Nanobody mutations against endoribonuclease YbeY

The target was endoribonuclease YbeY from Betaproteobacteria, possibly a single domain of the protein.

Target sequence: MSFVTRWSAALWMLMNVIPASKLEISLQRGPGIARWPIATGRLRRWVRLALEDEPARLNLRLVGSEEARQLNRQWRQADKATNVLTFAYREQPPWDADIVFCLPVIEAECQRAELPIERHMAHLLIHGVLHARGMDHELASMAAVMEAREVALMSRLRMPDPYKAMDAGA

Starting nanobody: QVQLVESGGGLVQAGGSLRLSCAASGFTVPSLLDAWYRQAPGKEREWVAAILTFLGTIKYADSVKGRFTISRDNAKNTVYLQMNSLKPEDTAVYYCYVYSRRKYWGQGTQVTVSA

A model of the two together, with the target as the first chain:
Amino acid sequence: MSFVTRWSAALWMLMNVIPASKLEISLQRGPGIARWPIATGRLRRWVRLALEDEPARLNLRLVGSEEARQLNRQWRQADKATNVLTFAYREQPPWDADIVFCLPVIEAECQRAELPIERHMAHLLIHGVLHARGMDHELASMAAVMEAREVALMSRLRMPDPYKAMDAGA
Amino acid sequence: QVQLVESGGGLVQAGGSLRLSCAASGFTVPSLLDAWYRQAPGKEREWVAAILTFLGTIKYADSVKGRFTISRDNAKNTVYLQMNSLKPEDTAVYYCYVYSRRKYWGQGTQVTVSA
């Protein structure tokens, strides 16, 4: 049974409802970046896929040599420079996060592993979005769960398992 | 030892202002993220504001945008939250958060906004 009139419902919503974020995807480029290496329409589709229709506000930033060097300096005693960093602000939907992609690191990885940039970026973007959704890989058990989800999402893009690299024979 | 000490909380009437401070000590490397979170009684902790220090980017939760201002004094290694136009729903324990290799939390400071 509904007792809500049109006016009463509208007033209640205005006074008590935080505006629901559906899906907002912002793409940003740091100094010295001419363009994203992947068409932005494709990036947005990959983000939507990795969100699995969950509401989110995601800010994706591609950083160049200057900002990447600052990141590496701050993380110097960490084992290595990070290709993607996710700053997740919420613990439940709607998600809210900044995802930072370090272009020089990503390009070097592509060159070293002879990986197409499209395939590598798809994996890194899926990885970053899963982090924005609260998935963690610091524990081995959680890492396996997260990696399995990454593989499944990559498969939906008709891309190979990113963790089964080519045999690296000597 | 790393320590984060919040101060500046208290009781204030609706429409009033408060300025929170978070003094950081014991850090050997700069932070990547400085933030404020809050937790009202019986509710889950929620994010309020953040500075991505390596980018200089500042972000706010929608509920506080336009009313709260986060800032940092690098010389004092202190993060501030200027809270204006306070509402009763802003009543919470406010926590300083710093991400620098690890996640560090302050002990919290109570903010109470009376009608």

The site combined a target helix carrying E67, L71, Q74 and W75, strands carrying F87, D96, D98 and V100, and a loop running from Y89 to Q92. Numbering is sequential along each chain and follows no antibody scheme. Nothing was measured at the bench; all structures and binding outcomes were computed.

1. Y99Q replaced a binder CDR3 tyrosine that lay against target W75 and F87. On a quick pass, it was predicted to help binding relative to the starting design, and it was kept. Q99 held on to target F87 but left W75, while binder framework Y37 gained a hydrogen bond to the backbone of target Y89. The slimmer side chain may have let the framework settle better.

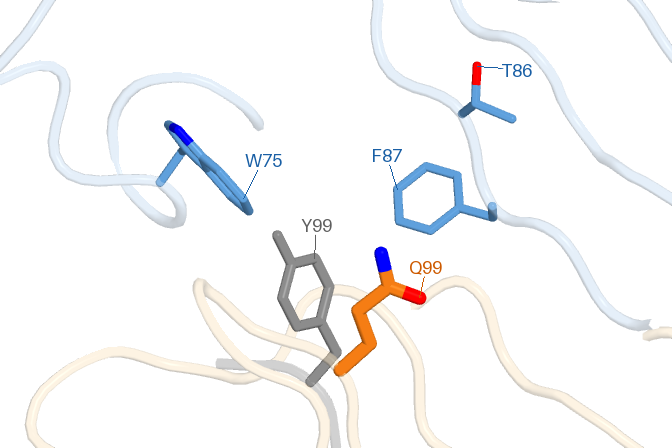
Y99Q near target W75, T86 and F87, with the old side chain gray, the new one orange and target residues blue. Dashes in these pictures mark polar contacts in a single prediction; the text goes by what most predictions agree on, which may be fewer bonds.

2. L33Y changed a CDR1 leucine touching target F87 and Y89. Its computed consequence for complex formation was a large loss, and it was dropped. No reliable pose emerged, so crowding by the rigid ring remained only a guess.

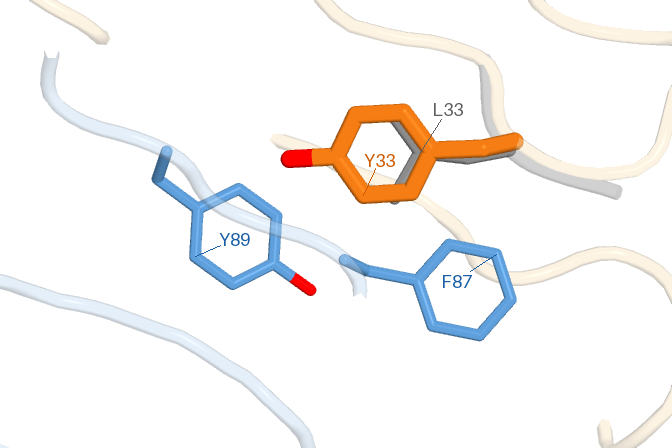
L33Y laid onto the earlier design's pose, with target F87 and Y89.

3. L32V/F54Y/Q99I altered all three CDRs. Binder L32 had touched target L71, Q74, W75 and F87; binder F54, target L71, F87 and V100; and binder Q99, target F87. According to the prediction, this candidate bound far worse than the best design so far. It could not be placed with confidence, and no single mutation could be blamed.

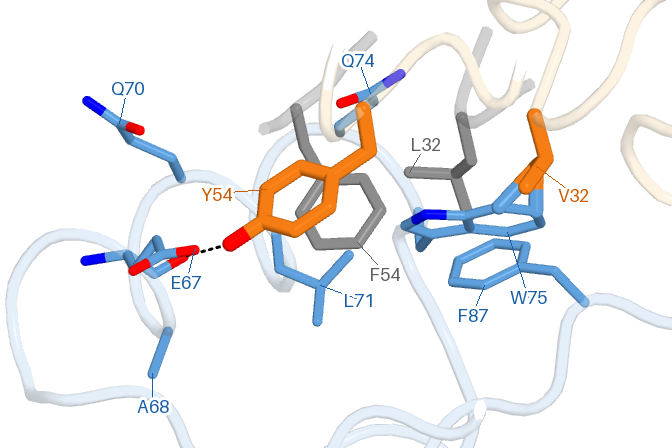
F54Y and L32V near target L71, Q74, W75 and F87.

4. V29S/Q99W/R101S changed CDR1 and CDR3. Binder V29 had grazed target Q74 and R76, binder Q99 had touched target F87, and binder R101 had met target W75 and formed a salt bridge with target D79. The combination appeared to hurt predicted binding badly and was discarded. Without a dependable pose, the effects of added bulk and removed charge could not be separated.

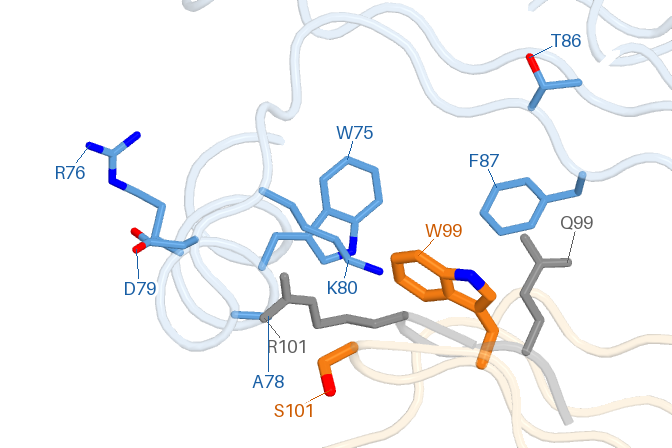
Q99W and R101S near target W75, D79 and F87.

5. T57H replaced a CDR2 threonine with no steady target contact. The modelled consequence for binding was essentially nil, so T57 stayed. H57 only brushed target Q28 and R61, and binder Y37 lost its hydrogen bond to target Y89. The position probably lay too near the rim to matter much.

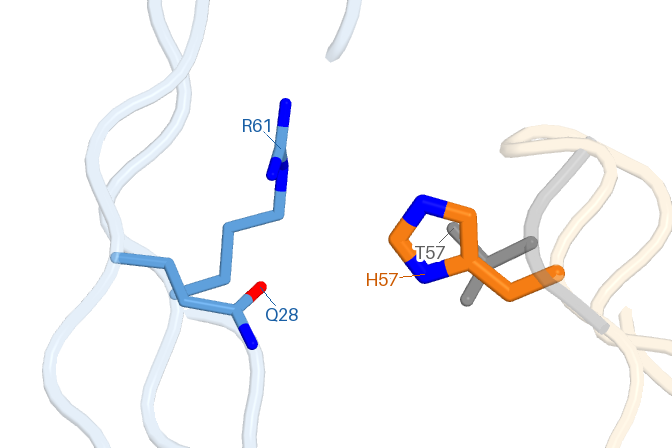
T57H beside target Q28 and R61.

6. L52N put an amide in place of a CDR2 leucine resting on target F87 and D98. The candidate was predicted to bind far better than the best design so far, and took its place. N52 kept target F87 and left D98. Binder A50 gained target Y89, binder L55 traded target E67 for D98, and binder P30 and F54 lost target Q74 and F87, respectively. A small polar group may have suited this spot beside a carboxylate better than a hydrocarbon did.

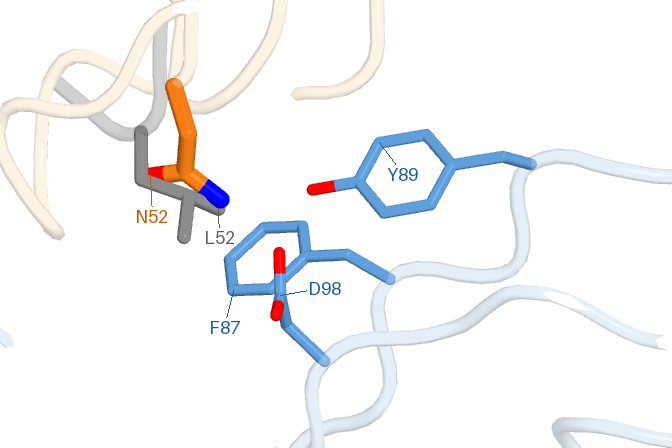
L52N with target F87, Y89 and D98.

7. L32F enlarged a CDR1 leucine nestled against target L71, W75 and F87. A first look showed predicted binding falling sharply, so L32 stayed. F32 lost target L71 and the pose shifted. Despite some new CDR2 contacts, binder L33 left target F87 and binder Y37 left target Y89. The ring probably did not fit the leucine's space.

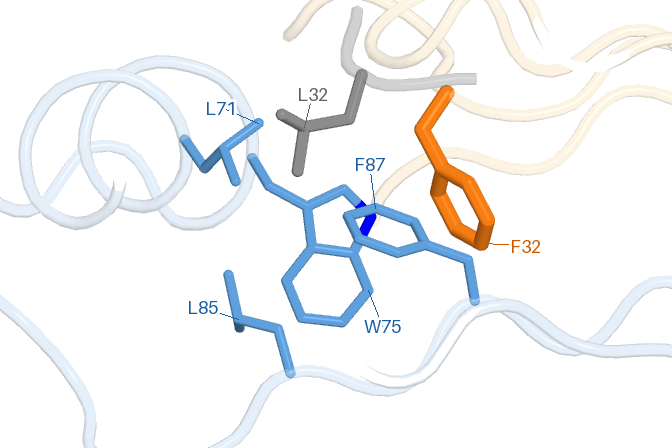
L32F among target L71, W75, L85 and F87.

8. P30E/S31A/L33M reworked CDR1, where P30 had grazed target Q74, binder S31 had no steady partner, and binder L33 had touched target F87 and Y89. The computed effect on complex formation was a gain, and all three were carried forward. E30 made a backbone hydrogen bond with target Q74, binder A31 stayed free, and binder M33 kept both aromatic partners. Framework Y37 and W47 gained contacts with target E91 and R90, respectively, and framework R45 a backbone hydrogen bond with target Q92. The binder may have seated better against that loop, though the credit could not be divided here.

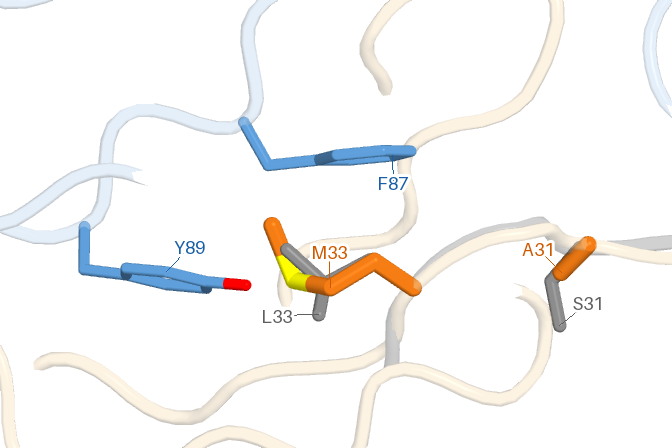
L33M and S31A with target F87 and Y89.

9. K59S shortened a CDR2 lysine that lay along target Y89 and formed salt bridges with target D96 and D98. By the prediction, it bound far worse than the best design so far. S59 made no steady contact, and binder R45 lost its bond to target Q92. Serine presumably lacked both the reach and the charge for the acidic pair.

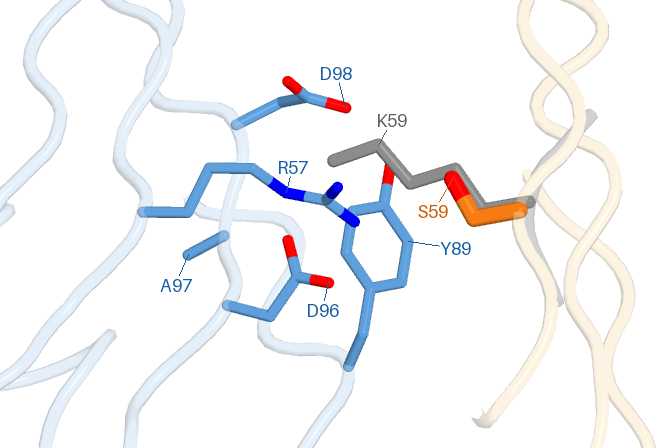
K59S near target Y89, D96 and D98.

10. N52L restored the original leucine in place of the CDR2 asparagine, which by now hydrogen-bonded to target Y89. On a quick pass, it greatly hurt modelled binding and was rejected. L52 returned to target F87 and D98. Binder E30 and Y37 gained hydrogen bonds, but the contacts of binder Y37 with target E91 and binder R45 with target Q92 disappeared. Leucine's side chain cannot hydrogen-bond, which supported the case for a small polar residue here.

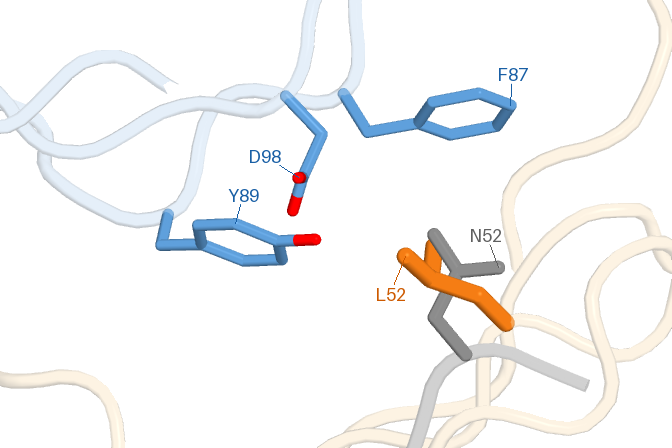
N52L with target F87, Y89 and D98.

11. E30Y replaced the CDR1 glutamate that had a backbone hydrogen bond with target Q74. The predicted consequence for binding was a loss, so E30 stayed. Y30 merely grazed target Q74, and binder R45 again lost its bond to target Q92. Because the lost bonds involved backbone, the side chain may have acted indirectly, through loop placement.

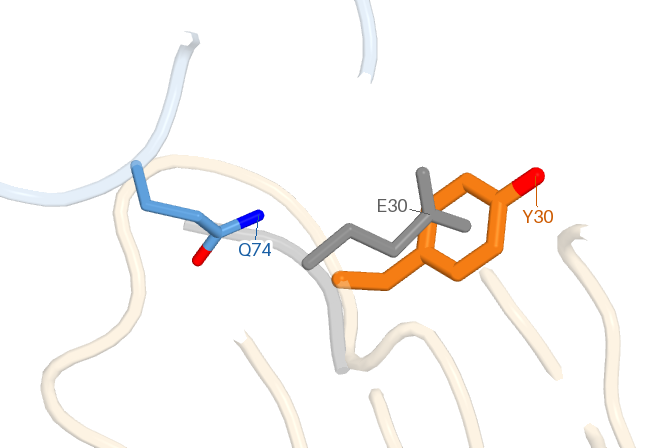
E30Y beside target Q74.

12. F54L removed a CDR2 ring that sat against target E67, L71 and V100. This candidate was computed to bind worse than the best design so far. L54 touched target Q70, L71 and F87, while binder L55 moved from target F87 to V100. Leucine remained hydrophobic but probably filled the space between helix and strand less well.

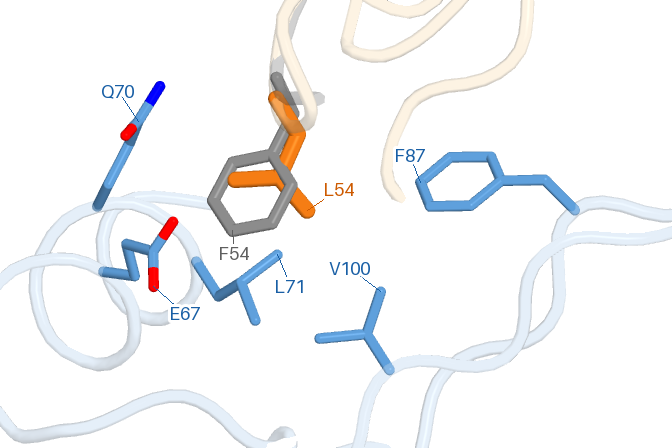
F54L among target E67, Q70, L71, F87 and V100.

13. A50V added two methyl groups to a CDR2 alanine touching target Y89. It seemed to hurt predicted binding and was not kept. V50 still met target Y89, but binder W47 no longer did, and binder Y37 and R45 lost contacts with target E91 and Q92. Binder K59 also came near the like charge of target R57. The extra bulk may have nudged the framework off the loop.

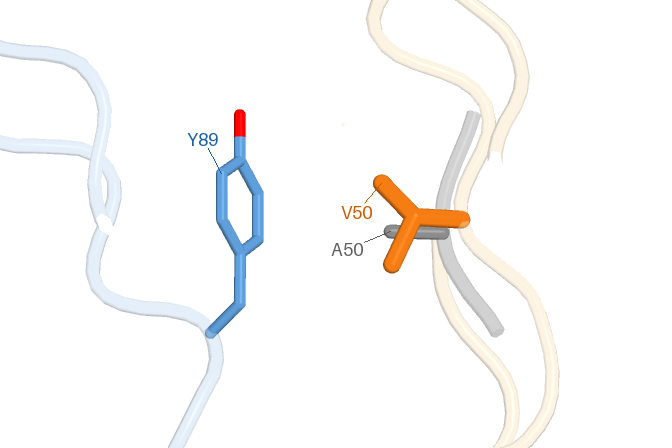
A50V beside target Y89.

14. F54Y added a hydroxyl to the CDR2 ring contacting target E67, L71 and V100. The modelled result for complex formation was a loss, and F54 remained. Y54 met target L71, L85, F87 and V100, but binder L32 lost target L71 and Q74, and binder V29 also lost target Q74. Making room for the hydroxyl may have loosened CDR1 from the helix.

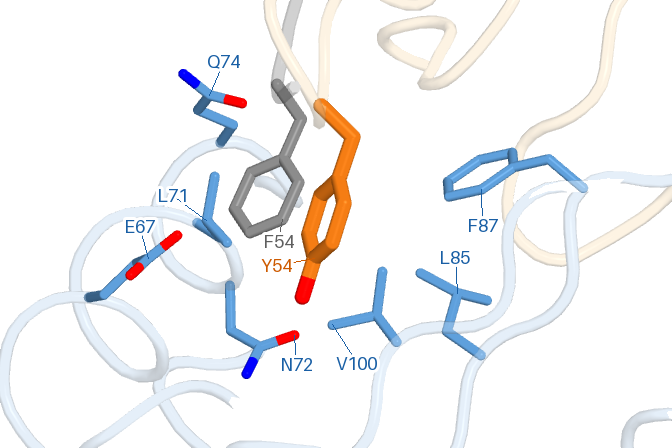
F54Y near target L71, L85, F87 and V100.

15. R101K exchanged one positive residue for another in CDR3, where the arginine lay against target Q74 and W75. According to the prediction, it bound about as well as the best design so far, which was retained. K101 kept target W75 and formed a salt bridge with target D79. Either long, positive side chain apparently served.

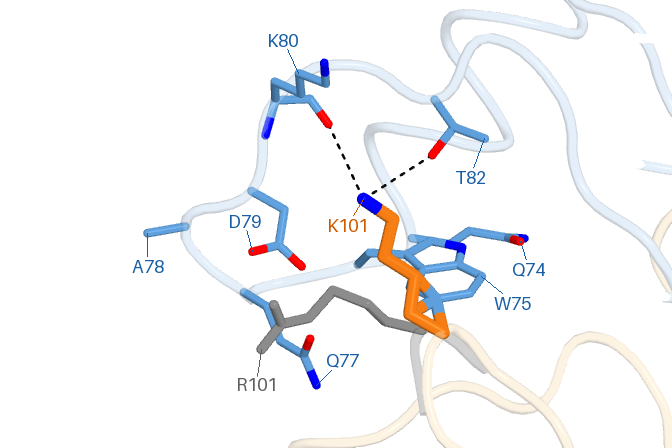
R101K near target Q74, W75 and D79.

16. N52Y put an aromatic ring in place of the CDR2 amide bonded to target Y89. At first look, it hurt predicted binding severely, and it was dropped. No trustworthy pose was available to explain this. Tyrosine can hydrogen-bond, but it may have been too large.

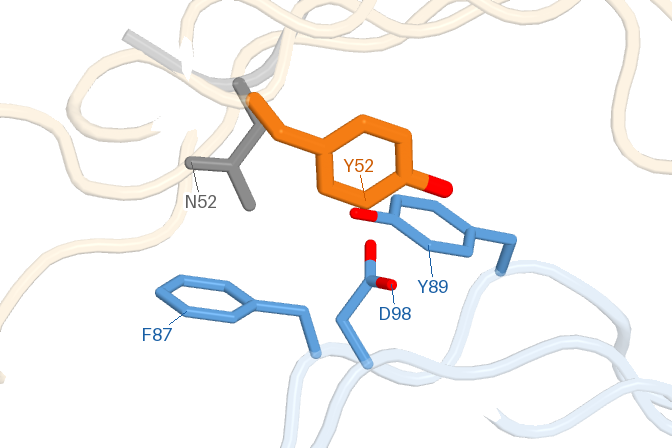
N52Y laid onto the earlier design's pose, with target F87, Y89 and D98.

17. F54T placed a small polar residue where the CDR2 ring met target E67, L71 and V100. Its computed consequence for binding was a loss, so F54 stayed. T54 touched target L71 and F87, while binder L32 lost target L71 and binder W47 lost target R90. Like leucine, threonine gave up target V100 to binder L55, suggesting it was too short to replace the ring.

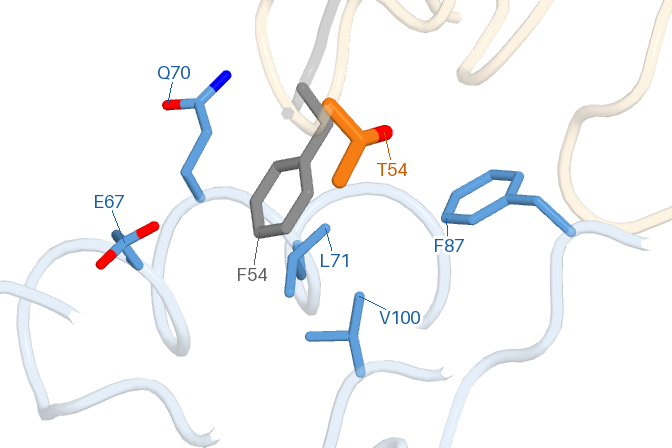
F54T among target E67, Q70, L71, F87 and V100.

The best design overall was candidate 8, which carried P30E/S31A/L33M/L52N/Y99Q. It was predicted to bind far better than the starting nanobody, with a confidently modelled interface.

Final sequence: QVQLVESGGGLVQAGGSLRLSCAASGFTVEALMDAWYRQAPGKEREWVAAINTFLGTIKYADSVKGRFTISRDNAKNTVYLQMNSLKPEDTAVYYCYVQSRRKYWGQGTQVTVSA

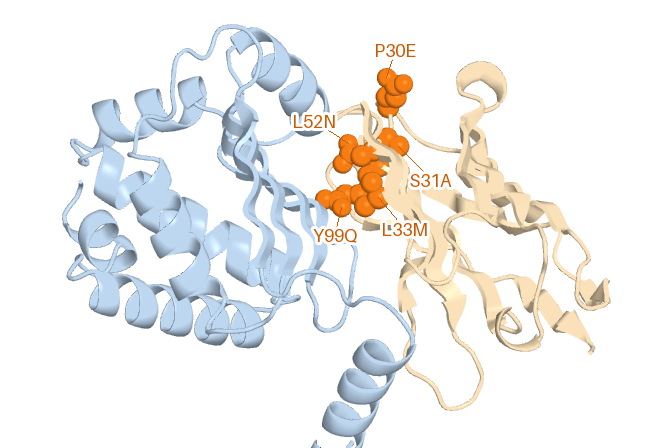
The final complex, with the target pale blue, the binder pale orange and side chains that differ from the start as orange spheres.

The predictions favored a closely fitted hydrophobic surface over target L71, F87, Y89 and V100. On the binder, that meant leucine at 32, alanine at 50 and phenylalanine at 54, where leucine, tyrosine and threonine all fared worse. Position 33 accepted leucine or methionine.

They also favored well-placed polar residues on the binder: N52 bonding to target Y89, K59 bridging target D96 and D98, and Q99, which in the final model touched target F87 and bonded to the backbone of target T86. Glutamate did better than tyrosine at binder position 30, while 57 and 101 tolerated the single swaps tried. Framework Y37, E44, R45 and W47 held the target's Y89 to Q92 loop, although none was mutated. The changes to avoid were larger or more rigid side chains such as binder F32, Y33 and V50, leucine or tyrosine at 52, and loss of the long positive side chain at 59.